# Mutational analysis of a minibinder against ImmR

The target was the HTH-type transcriptional regulator ImmR from Eubacteriales.

Target sequence: MNFSRRLISLREQAGLTQEQLARKLNISRSALSLWELGKREPNHSTLQLLAKFFNVSIDYLLGNSDNHRTQKENTLEQQWPEGVKVLRRAQTKLTLEKRKKMLRLIEAYIEDEENEAPKNKK

Starting binder sequence: DLLDELYRMFLAFKASGNRSKRDNIRAIRRLYRRAERNAEFSRRQRRTLRIFYEIFVRILERYDLSDEDKFDLVEFYYAIVMEIVEEAENQ

The two are predicted to dock like this:
């Protein structure tokens, strides 16, 4: 299931119209419509708002997993939205098995870099 | 066409069968070096390309990966490069 279908499903399960959701999150209704039609992708900050509002992970919202969330993913998206966007688009060109492996390697590397620092860096 | 050139570079690497750590790092470097010359990249796109390059090279250097996982990293970096180039061409 892709982002557009998950967004529609989450909004309808919450009992909200596009207008109501857009108003609650202070986002453009026309932009929301384009996202649900699959004609445009939201930026990182909007993905965070949607994920928080619906209480799901960004990976779930993007169709990368059925219900996985990590604190490291949320932090990276706040610090490097453009990179996370590219990463998510590029991984759709991989099989699900390869996708899981590659994301795990990147996550392990980031954790190892953080563990090697003298203290937690911002 | 840059996309066609990058595709052919990846296809040549795939056909070579080279799976050593050094060969996989070199493949990533060649993709990076060719793509970074793209004048259409914004500052953010150029930075994104470089950061992924550094991450993927560091992963290959740090971990003892299977031949399949090493190749999959090169394939993934290729996919990342293609996404950034496509983004730049559509802006």
């Amino acid at each position: 299931m892709n982002f557009s279908r998950r967004l529609i499903s989450l909004r309808e399960q919450a009992g909200l119209t596009q207008e109501q959701l857009a108003r609650k999150l202070n986002i453009s209704r026309s932009a929301l419509s384009l996202w649900e039609l699959g004609k445009r992708e939201p930026n990182h900050s909007t993905l965070q708002l949607l994920a928080k509002f619906f209480n799901v992970s960004i990976d779930y919202l993007l169709g990368n997993s059925d219900n996985h969330r990590t604190q490291k993913e949320n932090t990276l998206e706040q610090q490097w939205p453009e990179g996370v966007k590219v990463l998510r688009r590029a991984q759709t060109k991989l099989t699900l098995e390869k996708r899981k492996k590659m994301l795990r390697l990147i996550e392990a590397y980031i954790e190892d870099e953080e563990n090697e620092a003298p203290k937690n860096k911002k | 066409d840059l996309l066609d050139e990058l595709y052919r570079m990846f296809l040549a690497f795939k056909a070579s069968g080279n799976r050593s750590k050094r060969d996989n790092i070199r493949a990533i470097r060649r993709l990076y070096r060719r793509a970074e010359r793209n004048a259409e990249f914004s500052r953010r796109q150029r930075r994104t390309l470089r950061i992924f390059y550094e991450i993927f090279v560091r992963i290959l250097e740090r971990y003892d990966l299977s031949d399949e996982d090493k190749f999959d990293l090169v394939e993934f970096y290729y996919a990342i490069v293609m996404e950034i180039v496509e983004e730049a061409e559509n802006q």

All structures and binding effects described here were predicted by computation, and none was measured experimentally.

## Binder helix 3 and an upstream loop

The first mutation, R58G in helix 3, was predicted to bind better than the starting design. R58 had packed against target Y109, which the glycine scarcely reached, but neighboring binder residues gained contacts. I59 now packed against target L105, R62 formed a salt bridge with target D112, and Y63 made a hydrogen bond to the backbone of target Y109. Glycine usually destabilizes a helix, so the benefit may have come from removing a long side chain and letting its neighbors settle against the target. The R58G variant became the parent sequence.

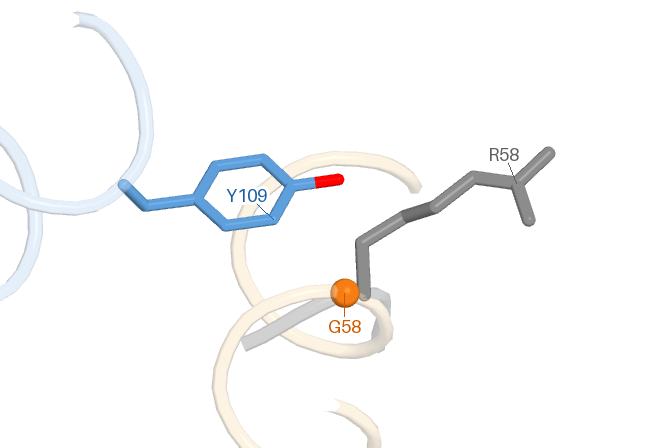
Binder mutation R58G beside target Y109, with the old side chain in gray, the new residue in orange and the target residue in blue. The close-ups each come from a single predicted structure, whose polar contacts are dashed; the text follows the consensus of the predictions, so the two can differ.

The next step, N18K, left predicted binding essentially unchanged. Neither asparagine nor lysine at this loop position kept a stable contact with the target, so the added charge had no evident partner. New packing appeared elsewhere, between binder I55 and target I106 and between binder A79 and target A90, but brought no net advantage. The mutation was not kept.

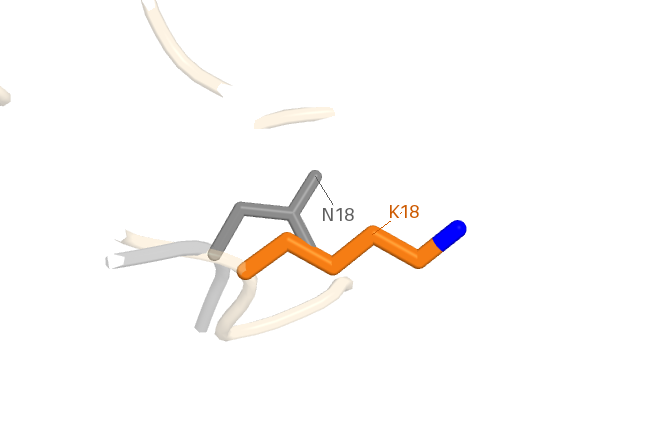
Binder mutation N18K, with no target residue near enough to be drawn.

I51V, in helix 3, performed on a par with the parent sequence in silico. Both isoleucine and valine rested against target W80, suggesting that the shorter branched side chain still offered enough nonpolar surface to the indole ring. I51 was retained.

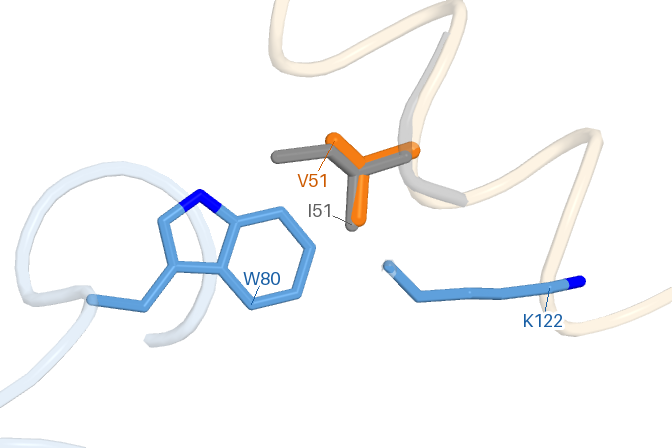
Binder mutation I51V with target W80 and K122.

R62K, farther along the same helix, was expected neither to help nor to hurt. Lysine preserved the packing against target Y109 and the salt bridges to target E113 and E116. It gave up the arginine's contacts with target D112, and a salt bridge between binder E83 and target R89 also disappeared. Either positive side chain apparently suited this acidic patch, and the parent sequence kept R62.

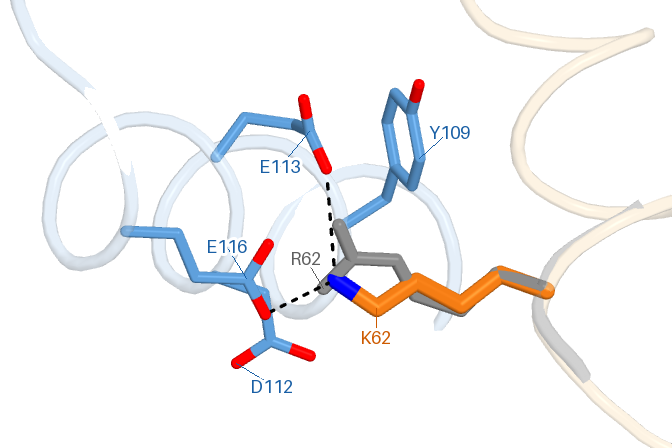
Binder mutation R62K with target Y109, D112, E113 and E116.

## The C-terminal part of binder helix 4

With E87Q, the binder was predicted to bind about as tightly as before. Glutamate and glutamine each only grazed target V86, so the charge that was removed seemed to contribute little at the interface. The mutation was not carried forward.

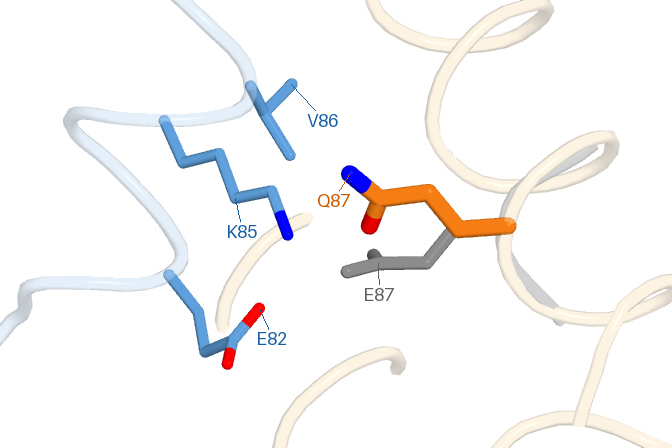
Binder mutation E87Q with target E82, K85 and V86.

The adjacent mutation E86Y made no appreciable difference to predicted binding. Binder E86 had formed a salt bridge with target K93 in the starting design, but in the parent sequence that contact was already marginal. The tyrosine found no lasting partner, so little was lost or gained, and E86 stayed.

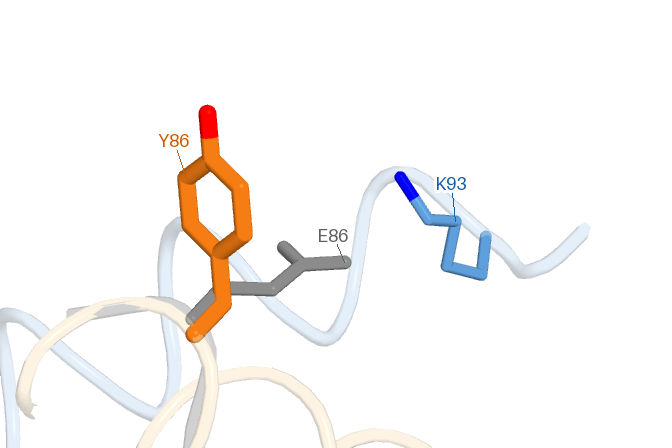
Binder mutation E86Y with target K93.

I80N was predicted to diminish binding sharply. In the parent sequence, I80 lay against target A90 in a nonpolar contact. The variant could not be placed on the target with confidence, so its contacts were unknown. A plausible explanation is that an amide loses favorable interactions with water when it is buried against a methyl group that cannot replace them. The mutation was rejected.

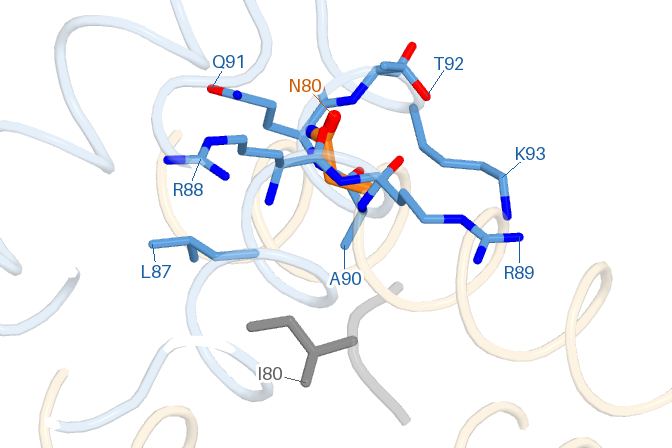
Binder mutation I80N, overlaid on the pose of the parent sequence, with target residues L87 through K93.

I84L, one helical turn away, matched the parent sequence in silico. Leucine packed against target V86 just as isoleucine had, which suggested that this hydrophobic contact tolerated a change in branching. The parent sequence was left as it was.

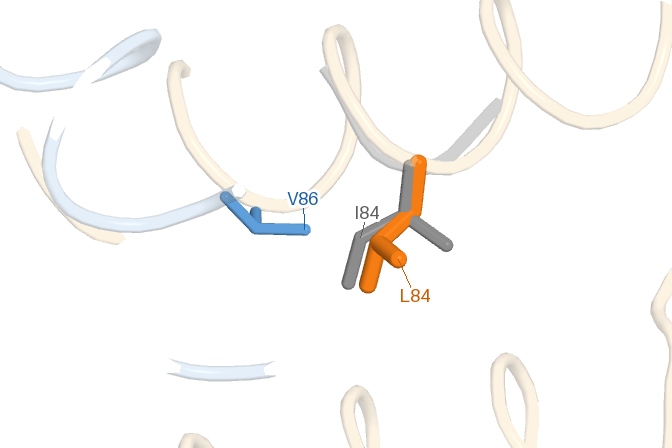
Binder mutation I84L with target V86.

The following step, A79Y, was predicted to boost binding. The alanine had contacted only target K93, whereas the tyrosine packed against target A90, K93 and L94. Its ring probably covered nonpolar surface that a methyl group could not span, including the aliphatic part of the lysine. A79Y joined R58G in the parent sequence.

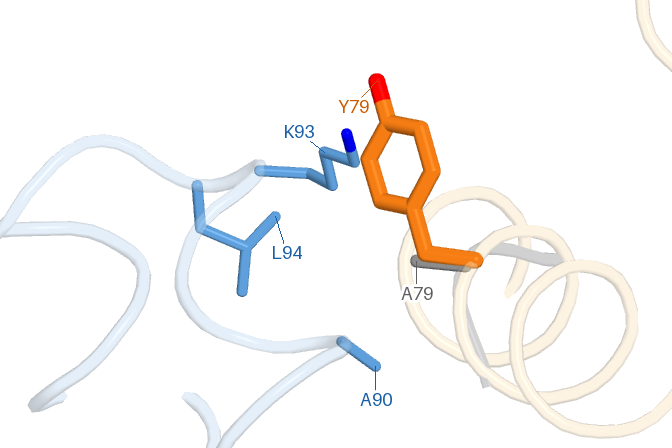
Binder mutation A79Y with target A90, K93 and L94.

Y79H, at the same position, greatly underperformed the new parent sequence in silico. Where tyrosine had covered target A90, K93 and L94, histidine yielded no reliable binding arrangement. Smaller size alone was an unlikely cause, because alanine had been tolerated here. The more polar imidazole ring may instead have been a poor match for this largely nonpolar patch. Y79 was retained.

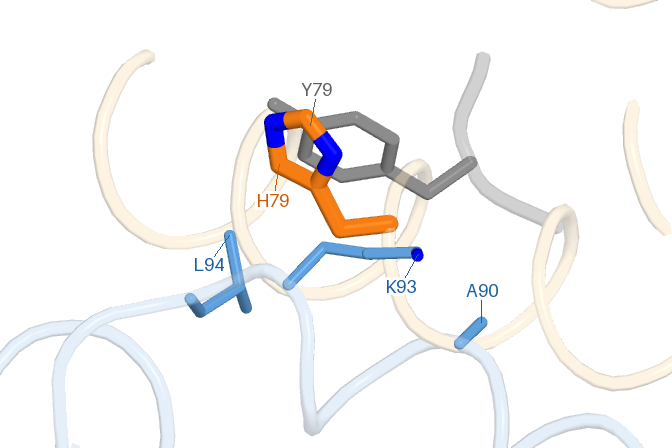
Binder mutation Y79H, overlaid on the pose of the parent sequence, with target A90, K93 and L94.

## Around the junction of binder helices 3 and 4

The helix 3 variant I59Y was predicted to bind much more weakly. I59 had fitted against target L105, I106 and Y109, and the tyrosine kept L105 and Y109 but lost I106. Elsewhere, binder R44 no longer packed against target E82, nor binder R62 against target D112, and binder Y63 lost its hydrogen bond to the backbone of target A108. These scattered losses suggested that the ring was too bulky for the site and shifted the helix. The mutation was discarded.

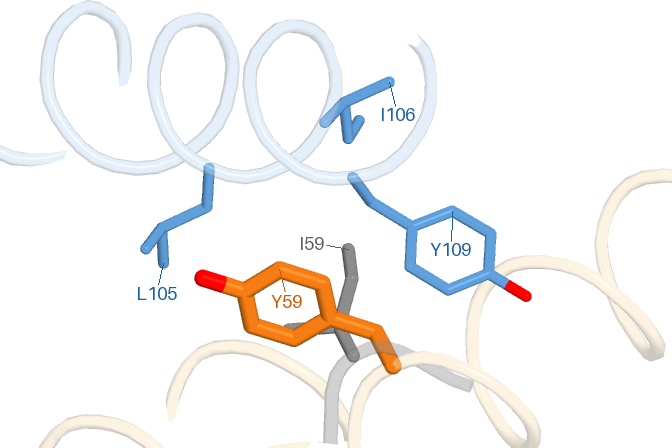
Binder mutation I59Y with target L105, I106 and Y109.

D72N, early in helix 4, had a neutral predicted effect. Asparagine, similar in shape to aspartate, maintained the packing against target K98 and M102 but could not form the salt bridge to K98. That charge pair appeared dispensable, perhaps because binder E75 also paired with the same lysine. D72 remained in the parent sequence.

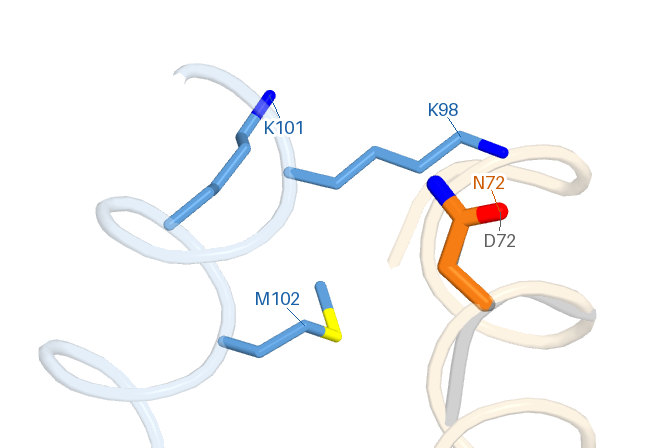
Binder mutation D72N with target K98, K101 and M102.

L65E, in the loop joining the two helices, was expected to hurt binding severely. L65 had only brushed target L105, and no dependable model of the bound variant emerged, so the contacts did not explain the size of the effect. A carboxylate may have been unfavorable beside nonpolar surface, or the leucine may have supported the binder's own fold. The mutation was not adopted.

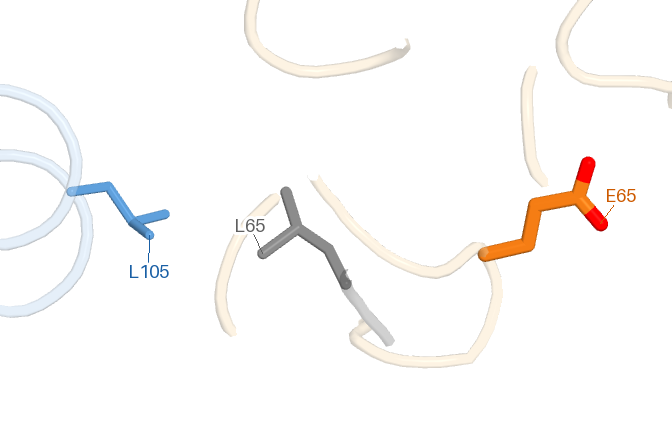
Binder mutation L65E, overlaid on the pose of the parent sequence, with target L105.

L65I was predicted to bind about as well as the parent sequence. Isoleucine made fuller contact with target L105, while binder D69 lost its packing against target K101. Together with the preceding step, this suggested that hydrophobic character mattered more than exact shape at binder position 65. The leucine was kept.

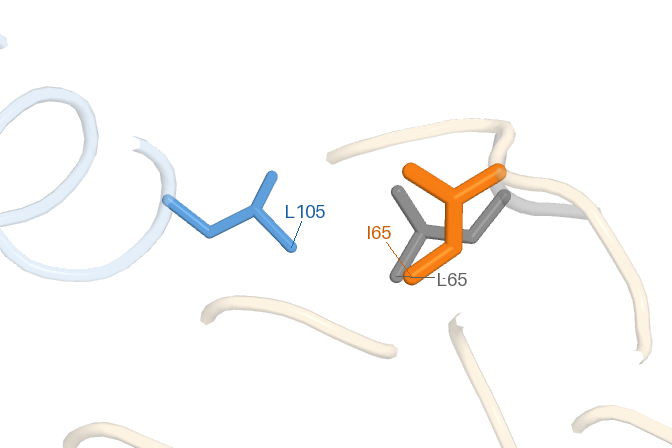
Binder mutation L65I with target L105.

## Binder helix 1 and the middle of helix 4

In helix 1, A12S neither boosted nor diminished predicted binding. Neither residue engaged the target consistently, so the added hydroxyl had no apparent role at the interface. The parent sequence was unchanged.

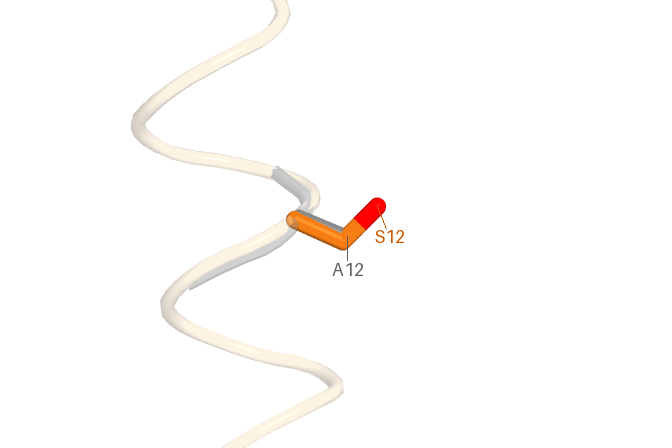
Binder mutation A12S, with no target residue near enough to be drawn.

Y79E, in helix 4, was predicted to bind far worse. It removed the ring that lay across target A90, K93 and L94, and the variant's position on the target became uncertain. Although glutamate could in principle pair with K93, the results for alanine, tyrosine, histidine and glutamate together implied that this site favored nonpolar packing over a complementary charge. Y79 was retained.

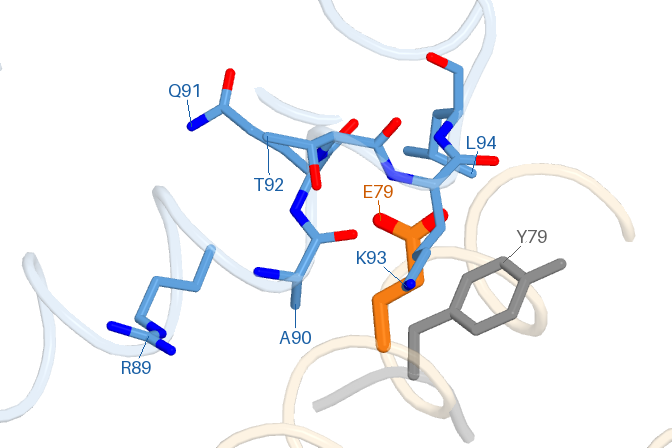
Binder mutation Y79E, overlaid on the pose of the parent sequence, with target residues R89 through L94.

## The interface as a whole

The best design carried R58G and A79Y. It was predicted to bind far better than the starting design, and its interface was modelled with confidence.

Final binder sequence: DLLDELYRMFLAFKASGNRSKRDNIRAIRRLYRRAERNAEFSRRQRRTLRIFYEIFVGILERYDLSDEDKFDLVEFYYYIVMEIVEEAENQ

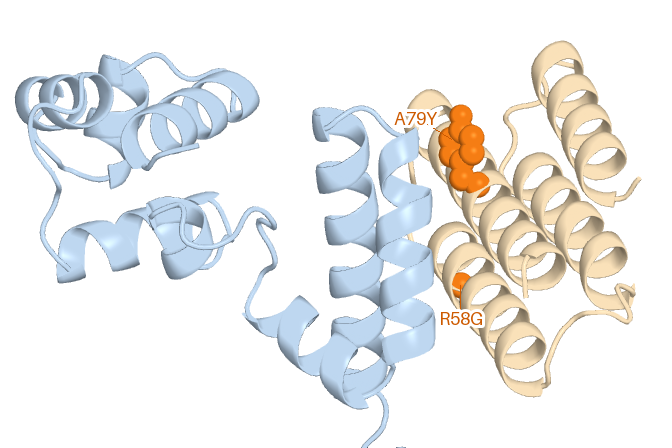
The final complex, with the target in pale blue, the binder in pale orange and the side chains that differ from the start as orange spheres.

The predictions favored a hydrophobic face on binder helices 3 and 4. Binder positions 59, 79 and 80 were sensitive contact points. They favored, respectively, isoleucine against target L105, I106 and Y109, tyrosine across target A90, K93 and L94, and isoleucine against target A90. Similar aliphatic residues were interchangeable at binder positions 51, 65 and 84. Binder F52 packed broadly around target W80 and L87, and binder F76 around target L87, L94 and M102, but neither was mutated, so their importance was inferred from contacts alone.

Charged residues bordered this face. Either arginine or lysine at binder position 62 complemented target E113 and E116, whereas the negative charges at binder positions 72, 86 and 87 were individually dispensable. Glycine was favored over arginine at binder position 58, possibly because it left room near target Y109.

The predictions argued against a bulky ring at binder position 59, asparagine at 80, histidine or glutamate at 79, and glutamate at 65. Overall, they favored keeping the packed face nonpolar and enlarging a side chain only where it could reach additional target surface without displacing its neighbors.